Q: What is the target?

A: An HxlR-type helix-turn-helix protein, or possibly just one domain of it. The binder is a helical minibinder of 91 residues. Every structure and binding effect here comes from a prediction model's assessment of the interface, and none is measured.

Q: The target sequence is MTPSKPVTPGIDPNRADHCRVVAAVLDRIGDKWTIMVVSELTDGPARFTEIMREIGGITHRMLTLTLRGLERDGLVTRTAYATVPPRVEYELTELGHTLTTTLIPLAHWSEANWQTIRASQQRHDARSDSVRADQATVPE

The starting binder is SMLRHVFRLALNAAKRAMGSEKEWKIQLSYLLAIAKLIKAEKPSKEVDSVIASVKDLLKRKPKEKETRKKMDKLIKKGKKLIKKLKKDDDN

Here is the predicted structure of the unmutated complex.
């Protein structure tokens, strides 16, 4: 019998899964449709068409994807009532409500600073165009 | 503009935070800051009424019965402002 070699240390699957889940949540909170959908649900349950009407500009596909993601993450529950006709409602979970309090300072910061950010973007883009033009004229 | 949606979030967060004076005052401070941004963009008597109500509540304690009545009135004023902002966005 040959002795066992030490197992090469690999990525800890629990740490990798932890990082993946946190990163996915951070990506979700940066999505504008998430903020708008969560805002419409903050006062209680709502139907799909009610949410879509209130947001304006959201497509059926985009609202479907947003609600599925929120449901998958445990931030929203979907309840189907056996009425005639059937009724489906979406509601924030308690975890979903705790997420809303973390979104507020980020969204406020974004709204308070958007013009400063836009001005910086414009300056950067103008500088990048100048550098590109200078490189296009190479003397012999 | 996201201000209508952010205001709605902040209004509900302040309502839900009344079990802790510290957290409640933090959420009211955000609500005030957001209402001032709304006023700067679209002045109205509705936003002025909200600002005055939040400033008054910031001087109070959350466990008093009168404070809960005033918070309920702020929620009603806030919902009215949200509807006005929604109508303005649609037009």
């Amino acid at each position: 019998m040959t002795p066992s070699k030490p197992v090469t240390p690999g990525i800890d699957p629990n740490r990798a899964d932890h990082c993946r889940v946190v990163a996915a949540v951070l990506d979700r909170i940066g999505d504008k449709w998430t903020i708008m959908v969560v805002s419409e649900l903050t006062d209680g349950p709502a139907r799909f068409t009610e949410i879509m009407r209130e947001i304006g500009g959201i497509t059926h596909r985009m609202l479907t994807l947003t609600l599925r993601g929120l449901e998958r993450d445990g931030l929203v529950t979907r309840t189907a009532y056996a009425t005639v006709p059937p009724r489906v409602e979406y509601e924030l979970t308690e975890l979903g409500h705790t997420l809303t309090t973390t979104l507020i300072p980020l969204a406020h910061w974004s709204e308070a600073n958007w013009q400063t950010i836009r001005a910086s973007q414009q300056r950067h883009d103008a500088r990048s165009d100048s550098v590109r033009a200078d490189q296009a004229t190479v003397p012999e | 503009s996201m201000l209508r949606h952010v205001f709605r979030l902040a209004l509900n967060a302040a309502k839900r935070a009344m079990g802790s004076e510290k957290e409640w005052k933090i959420q009211l401070s955000y609500l005030l800051a957001i209402a001032k941004l709304i006023k700067a963009e679209k002045p109205s008597k509705e936003v002025d009424s909200v600002i005055a109500s939040v400033k008054d509540l910031l001087k109070r304690k959350p466990k008093e019965k009168e404070t809960r009545k005033k918070m309920d009135k702020l929620i009603k004023k806030g919902k009215k402002l949200i509807k006005k902002l929604k109508k303005d966005d649609d037009n």

Where is the site?

A: It is mostly helical, spanning target residues I35 to D43, R53 to I55 and E94 to A112. The binder meets it mainly with helices 1 and 2. Below, substituted residues belong to the binder and their contact partners to the target.

Q: In helix 1, L3 packs against target E111 and R4 forms a salt bridge with E40. What would you expect L3F with R4E to do to binding?

A: Probably weaken it greatly. No reliable bound structure emerges. An acid facing target E40 may be repelled, though the two substitutions cannot be separated. The starting binder remains the parent sequence.

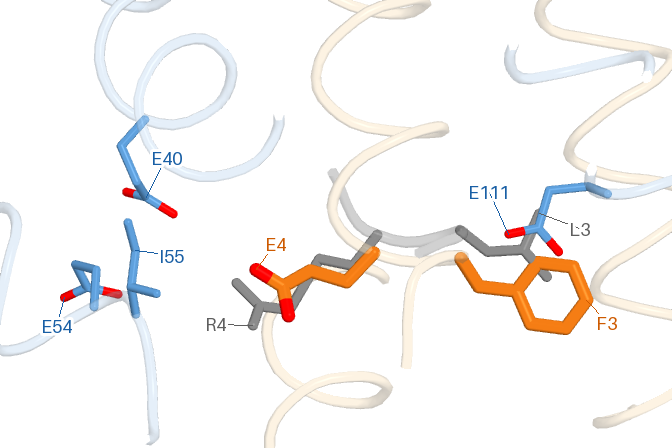
R4E and L3F near target E40, E54 and E111, with old side chains gray, new ones orange and target residues blue. These views use one predicted model apiece and draw its polar contacts as dashes; the text goes by what most predictions agree on, which may be fewer bonds.

Q: Also in helix 1, R8 pairs with target E40 and D43 and bonds to the S39 backbone, while L9 touches V38, S39, T100 and I104. Which way does binding move with R8K and L9M?

A: Upward, in the prediction, and both join the parent sequence. K8 keeps only E40, while M9 trades V38 for L103. Flexible methionine may fit this largely nonpolar patch better, but neither substitution is isolated.

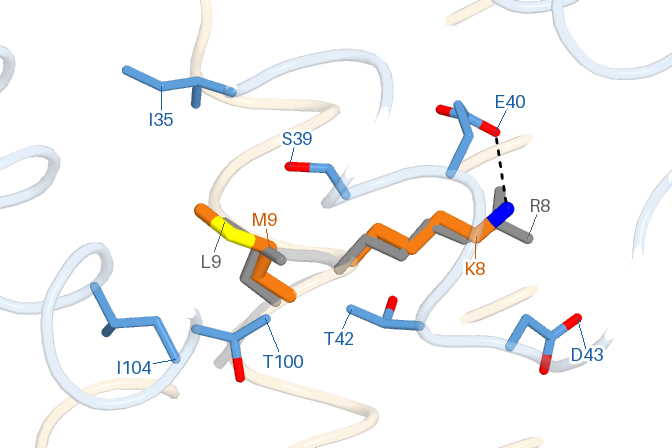
L9M and R8K near target S39, E40, D43, T100 and I104.

Q: M2 rests on target I35 and M36, H5 on M36 with hydrogen bonds to S39 and E40, and helix 2's I34 on H108. Is the binder improved by M2R, H5N and I34L?

A: It appears not; predicted binding worsens sharply, with no dependable placement. Arginine and asparagine may cover the nonpolar I35 and M36 poorly.

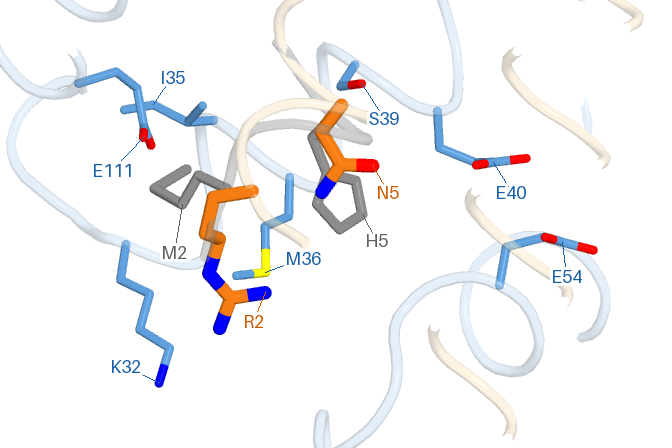
H5N and M2R near target I35, M36, S39 and E40.

Q: A13 grazes target I104, R16 engages E94 and H97, and helix 2's L37 lies against E111 and A112. How does the mutant with A13L, R16T and L37E compare with the parent sequence?

A: It probably underperforms by a wide margin. L13 packs against T101 and I104, but T16 loses its partners. E37 bonds to H108 yet sits near the like-charged E111. The lost salt bridge and added repulsion plausibly outweigh the extra packing.

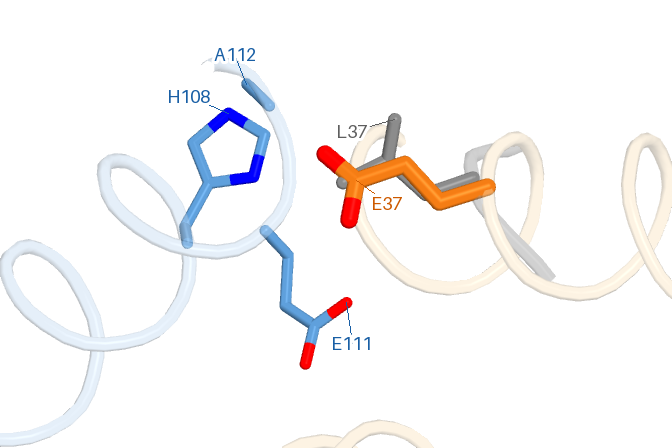
L37E near target H108, E111 and A112.

Q: L3 and L37 both touch target E111. What verdict would you give L3F with L37P?

A: Unfavourable; predicted binding goes down. Both still reach E111, but P37 loses A112 and binder A33 leaves H108. Proline may distort helix 2.

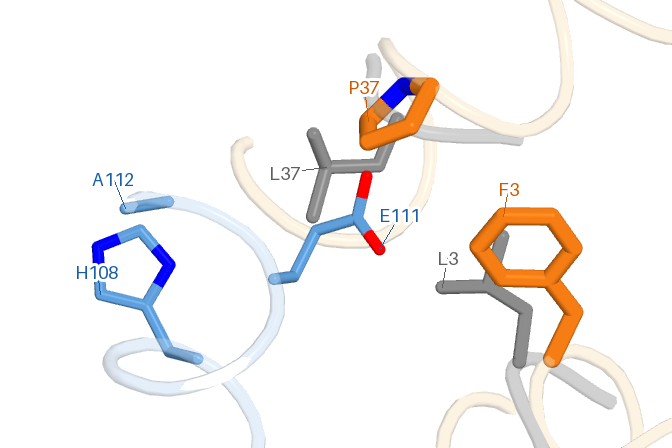
L37P and L3F near target H108, E111 and A112.

Q: In the parent sequence, L3 touches target E111, R4 bonds to the E54 backbone, and helix 4's K86 packs against E54. Do L3V, R4Q and K86M disrupt association?

A: Yes, severely, according to the model. V3 keeps E111, but Q4 has no lasting contact and M86 only brushes E54. Removing two positive charges beside an acidic patch is a likely cost.

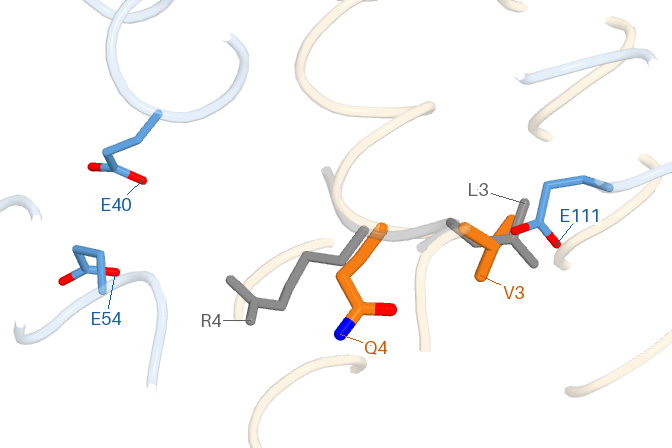
L3V and R4Q near target E40, E54 and E111.

Q: M2 covers target I35 and M36, R16 holds E94 and H97, and K86 meets E54. What should M2K, R16N and K86R do?

A: Probably weaken binding greatly; the model cannot place this mutant with confidence. Charge at a nonpolar contact and the removal of R16's charge are both plausible causes.

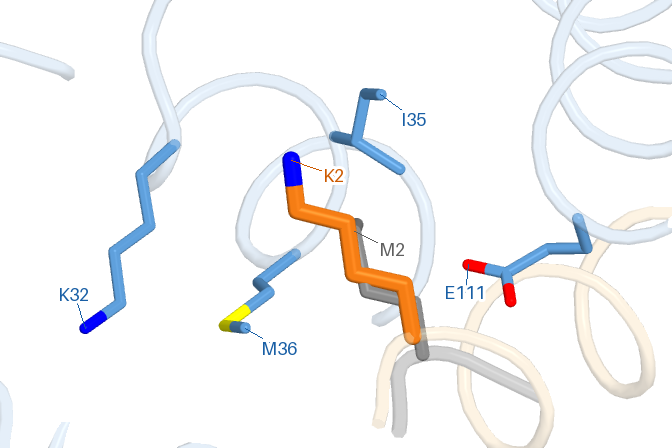
M2K near target K32, I35, M36 and E111.

Q: R4 bonds to the target's E54 backbone, and V6 touches A107. Which direction does binding take with R4Y and V6W?

A: Steeply downward, as modelled. W6 reaches I35, A107 and E111, but Y4 finds no steady partner and binder M2 loses its backbone bond to E111. Tryptophan's bulk may shift helix 1, or losing arginine may be enough.

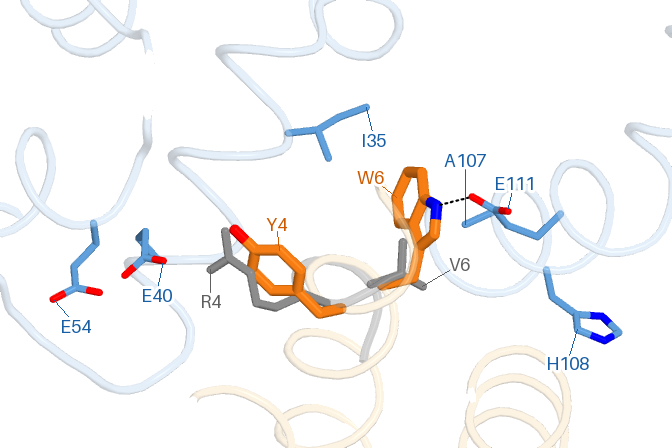
V6W and R4Y near target I35, E54, A107 and E111.

Q: M9 sits against target S39, T100, L103 and I104, and A10 against I104. Do M9F and A10M improve the binder?

A: Apparently not; predicted binding is much worse, and no convincing complex forms. Enlarging both neighbours may overcrowd the surface around I104.

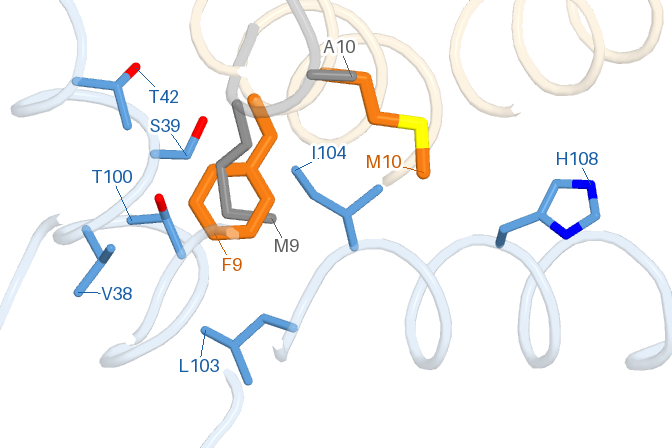
M9F and A10M near target S39, T100, L103 and I104.

Q: R4 reaches target E54, and L37 packs against E111 and A112. How does R4Y with L37R measure up?

A: It probably falls far short of the parent sequence. Y4 again lacks a partner, and R37 touches E111 without a salt bridge and loses A112. Leucine's nonpolar packing may matter more here than a complementary charge, though R4Y could explain the drop.

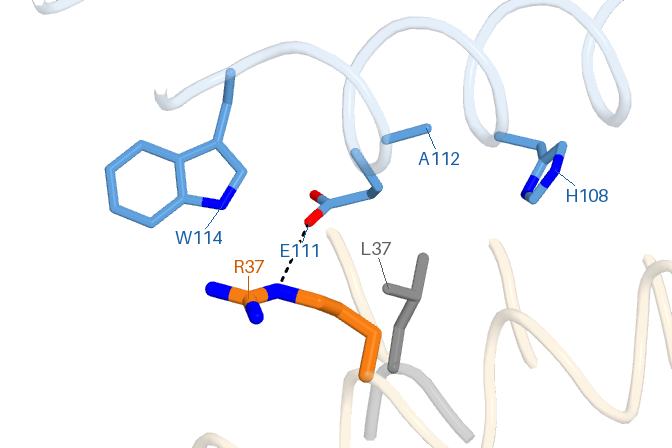
L37R near target H108, E111 and A112.

Q: H5 touches target M36 and bonds to S39 and E40, while V6 touches A107. What is the verdict on H5F with V6A?

A: Favourable; computed binding goes up, and both enter the parent sequence. F5 spreads over M36, S39, E40 and I55, keeping the backbone bond to S39. A6 only skims A107, and binder R4 regains its E40 salt bridge. The broader nonpolar cover probably helps, though the smaller alanine may contribute.

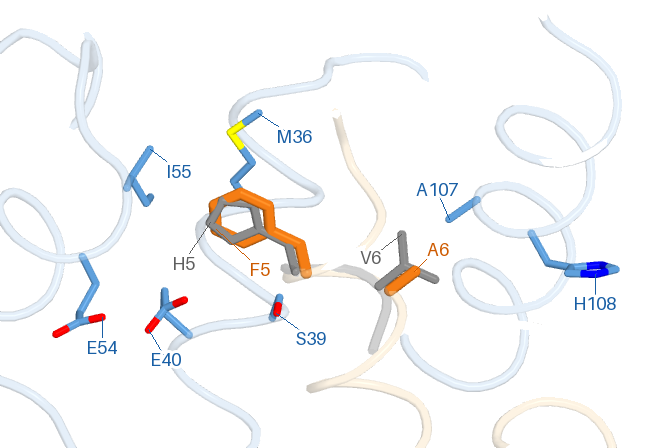
H5F and V6A near target M36, S39, E40, I55 and A107.

Q: F5 now covers that patch, L37 meets target E111 and A112, and K86 meets E54. Do F5H, L37Q and K86D disrupt association?

A: Yes, a large loss is predicted. H5 misses E40 and I55, Q37 exchanges its packing for a hydrogen bond to H108, and D86 lies near the like-charged E54. Reduced packing and repulsion could both contribute.

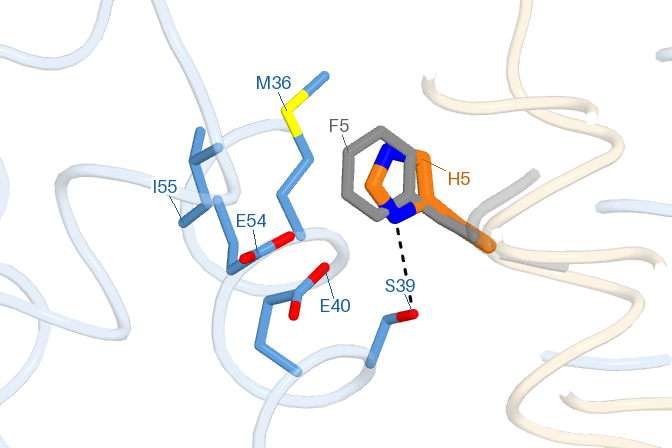
F5H near target M36, S39, E40 and I55.

Q: In helix 2, Q27 brushes target T101 and I104, while E41 and helix 4's D89 have no steady partner. What do you expect from Q27H, E41R and D89E?

A: Probably stronger binding, and all three are carried forward. H27 packs against T101, while R41 and E89 make no lasting contact. The contacts explain little; swapping an acid for a base at position 41 may suit this acidic site.

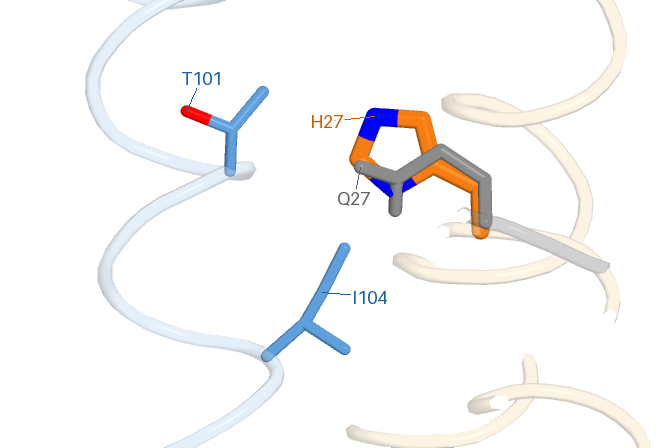
Q27H near target T101 and I104.

Q: F5 spans target M36 to I55, helix 2's Y30 lies on I104, P105 and H108, and K86 touches E54 and the R53 backbone. Which way do F5L, Y30L and K86Q move binding?

A: Far downward, in the prediction. L30 keeps its partners and Q86 bonds to E54, but L5 retains only S39, and binder M2 slips off I35 and M36. Leucine may be too small to replace the ring at position 5.

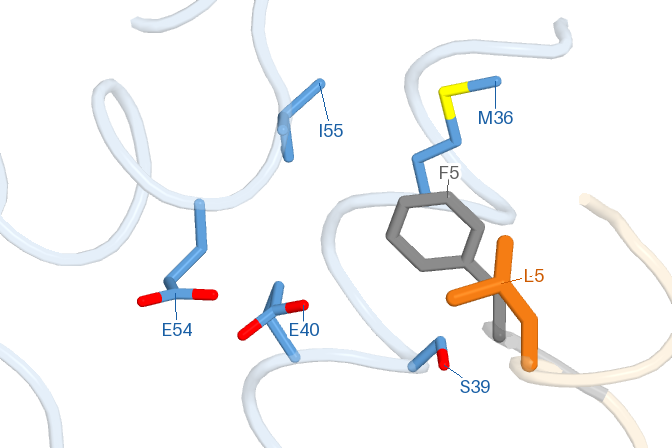
F5L near target M36, S39, E40 and I55.

Q: Y30 touches target I104, P105 and H108, A33 touches H108, and R41 has no steady partner. Is the binder improved by Y30F, A33S and R41N?

A: It appears not; modelled binding worsens greatly. F30 and S33 keep their partners, and N41 has none. Binder R16 loses its hydrogen bond to H97, and K8 replaces K79 in pairing with target D43, but these shifts hardly explain so large a drop.

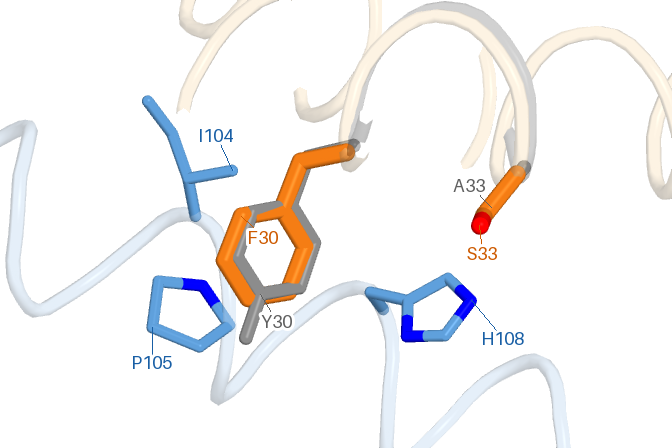
Y30F and A33S near target I104, P105 and H108.

Q: R16 engages target E94 and H97, whereas R41 holds nothing steadily. How does R16S with R41P compare with the parent sequence?

A: It probably underperforms. Neither new residue keeps a target contact. Serine seems too short to replace arginine, and proline may unsettle helix 2.

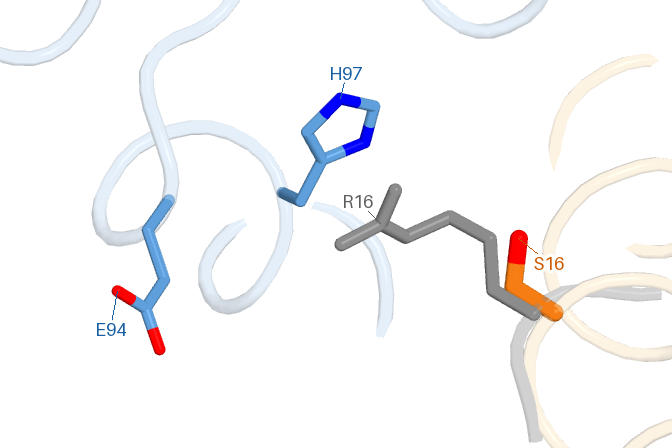
R16S near target E94 and H97.

Q: K8 pairs with target E40, and L37 packs against E111 and A112. What verdict would you give K8R with L37A?

A: Unfavourable; predicted binding goes down. R8 forms salt bridges with E40, D43 and E54, but A37 loses contact and binder K79 loses D43. The added charge pairs apparently do not make up for those losses.

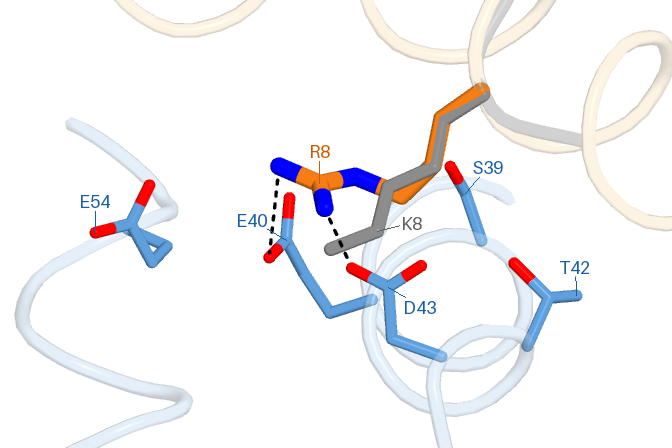
K8R near target E40, D43 and E54.

Q: Which design is best overall?

A: The one carrying H5F, V6A, R8K, L9M, Q27H, E41R and D89E. It is predicted to bind far better than the start, with a confidently modelled interface.

Its sequence is SMLRFAFKMALNAAKRAMGSEKEWKIHLSYLLAIAKLIKARKPSKEVDSVIASVKDLLKRKPKEKETRKKMDKLIKKGKKLIKKLKKDEDN

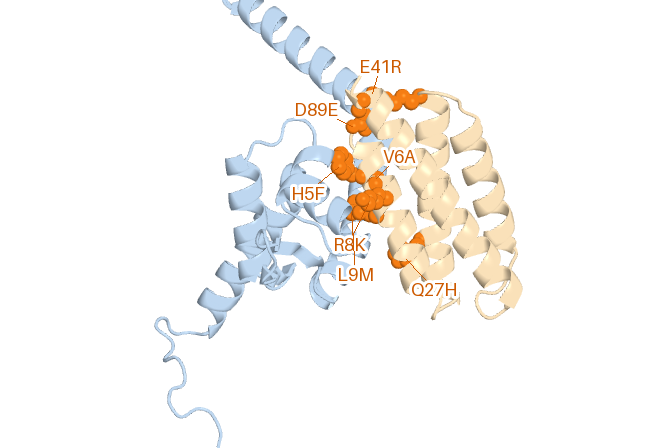
The whole final complex, with the target pale blue, the binder pale orange and side chains that differ from the start as orange spheres.

Q: What does this target want from a binder?

A: The predictions favour nonpolar packing flanked by positive charge, although every mutant combines substitutions, so individual preferences are inferred. On helix 1, they favour methionine at position 2 against target I35 and M36, phenylalanine at 5 between M36 and I55, and methionine at 9 against L103 and I104, with small residues at 6 and 10. On helix 2, they favour keeping Y30, A33 and I34 around target H108, and leucine at 37 against E111 and A112. Binder R4, K8 and K86 suit the acidic E40 and E54 region, while R16 reaches target E94 and H97.

They disfavour acids facing target E40, E54 or E111, charged residues at position 2, extra bulk at 6, 9 and 10, shorter residues at 16, and proline in helix 2.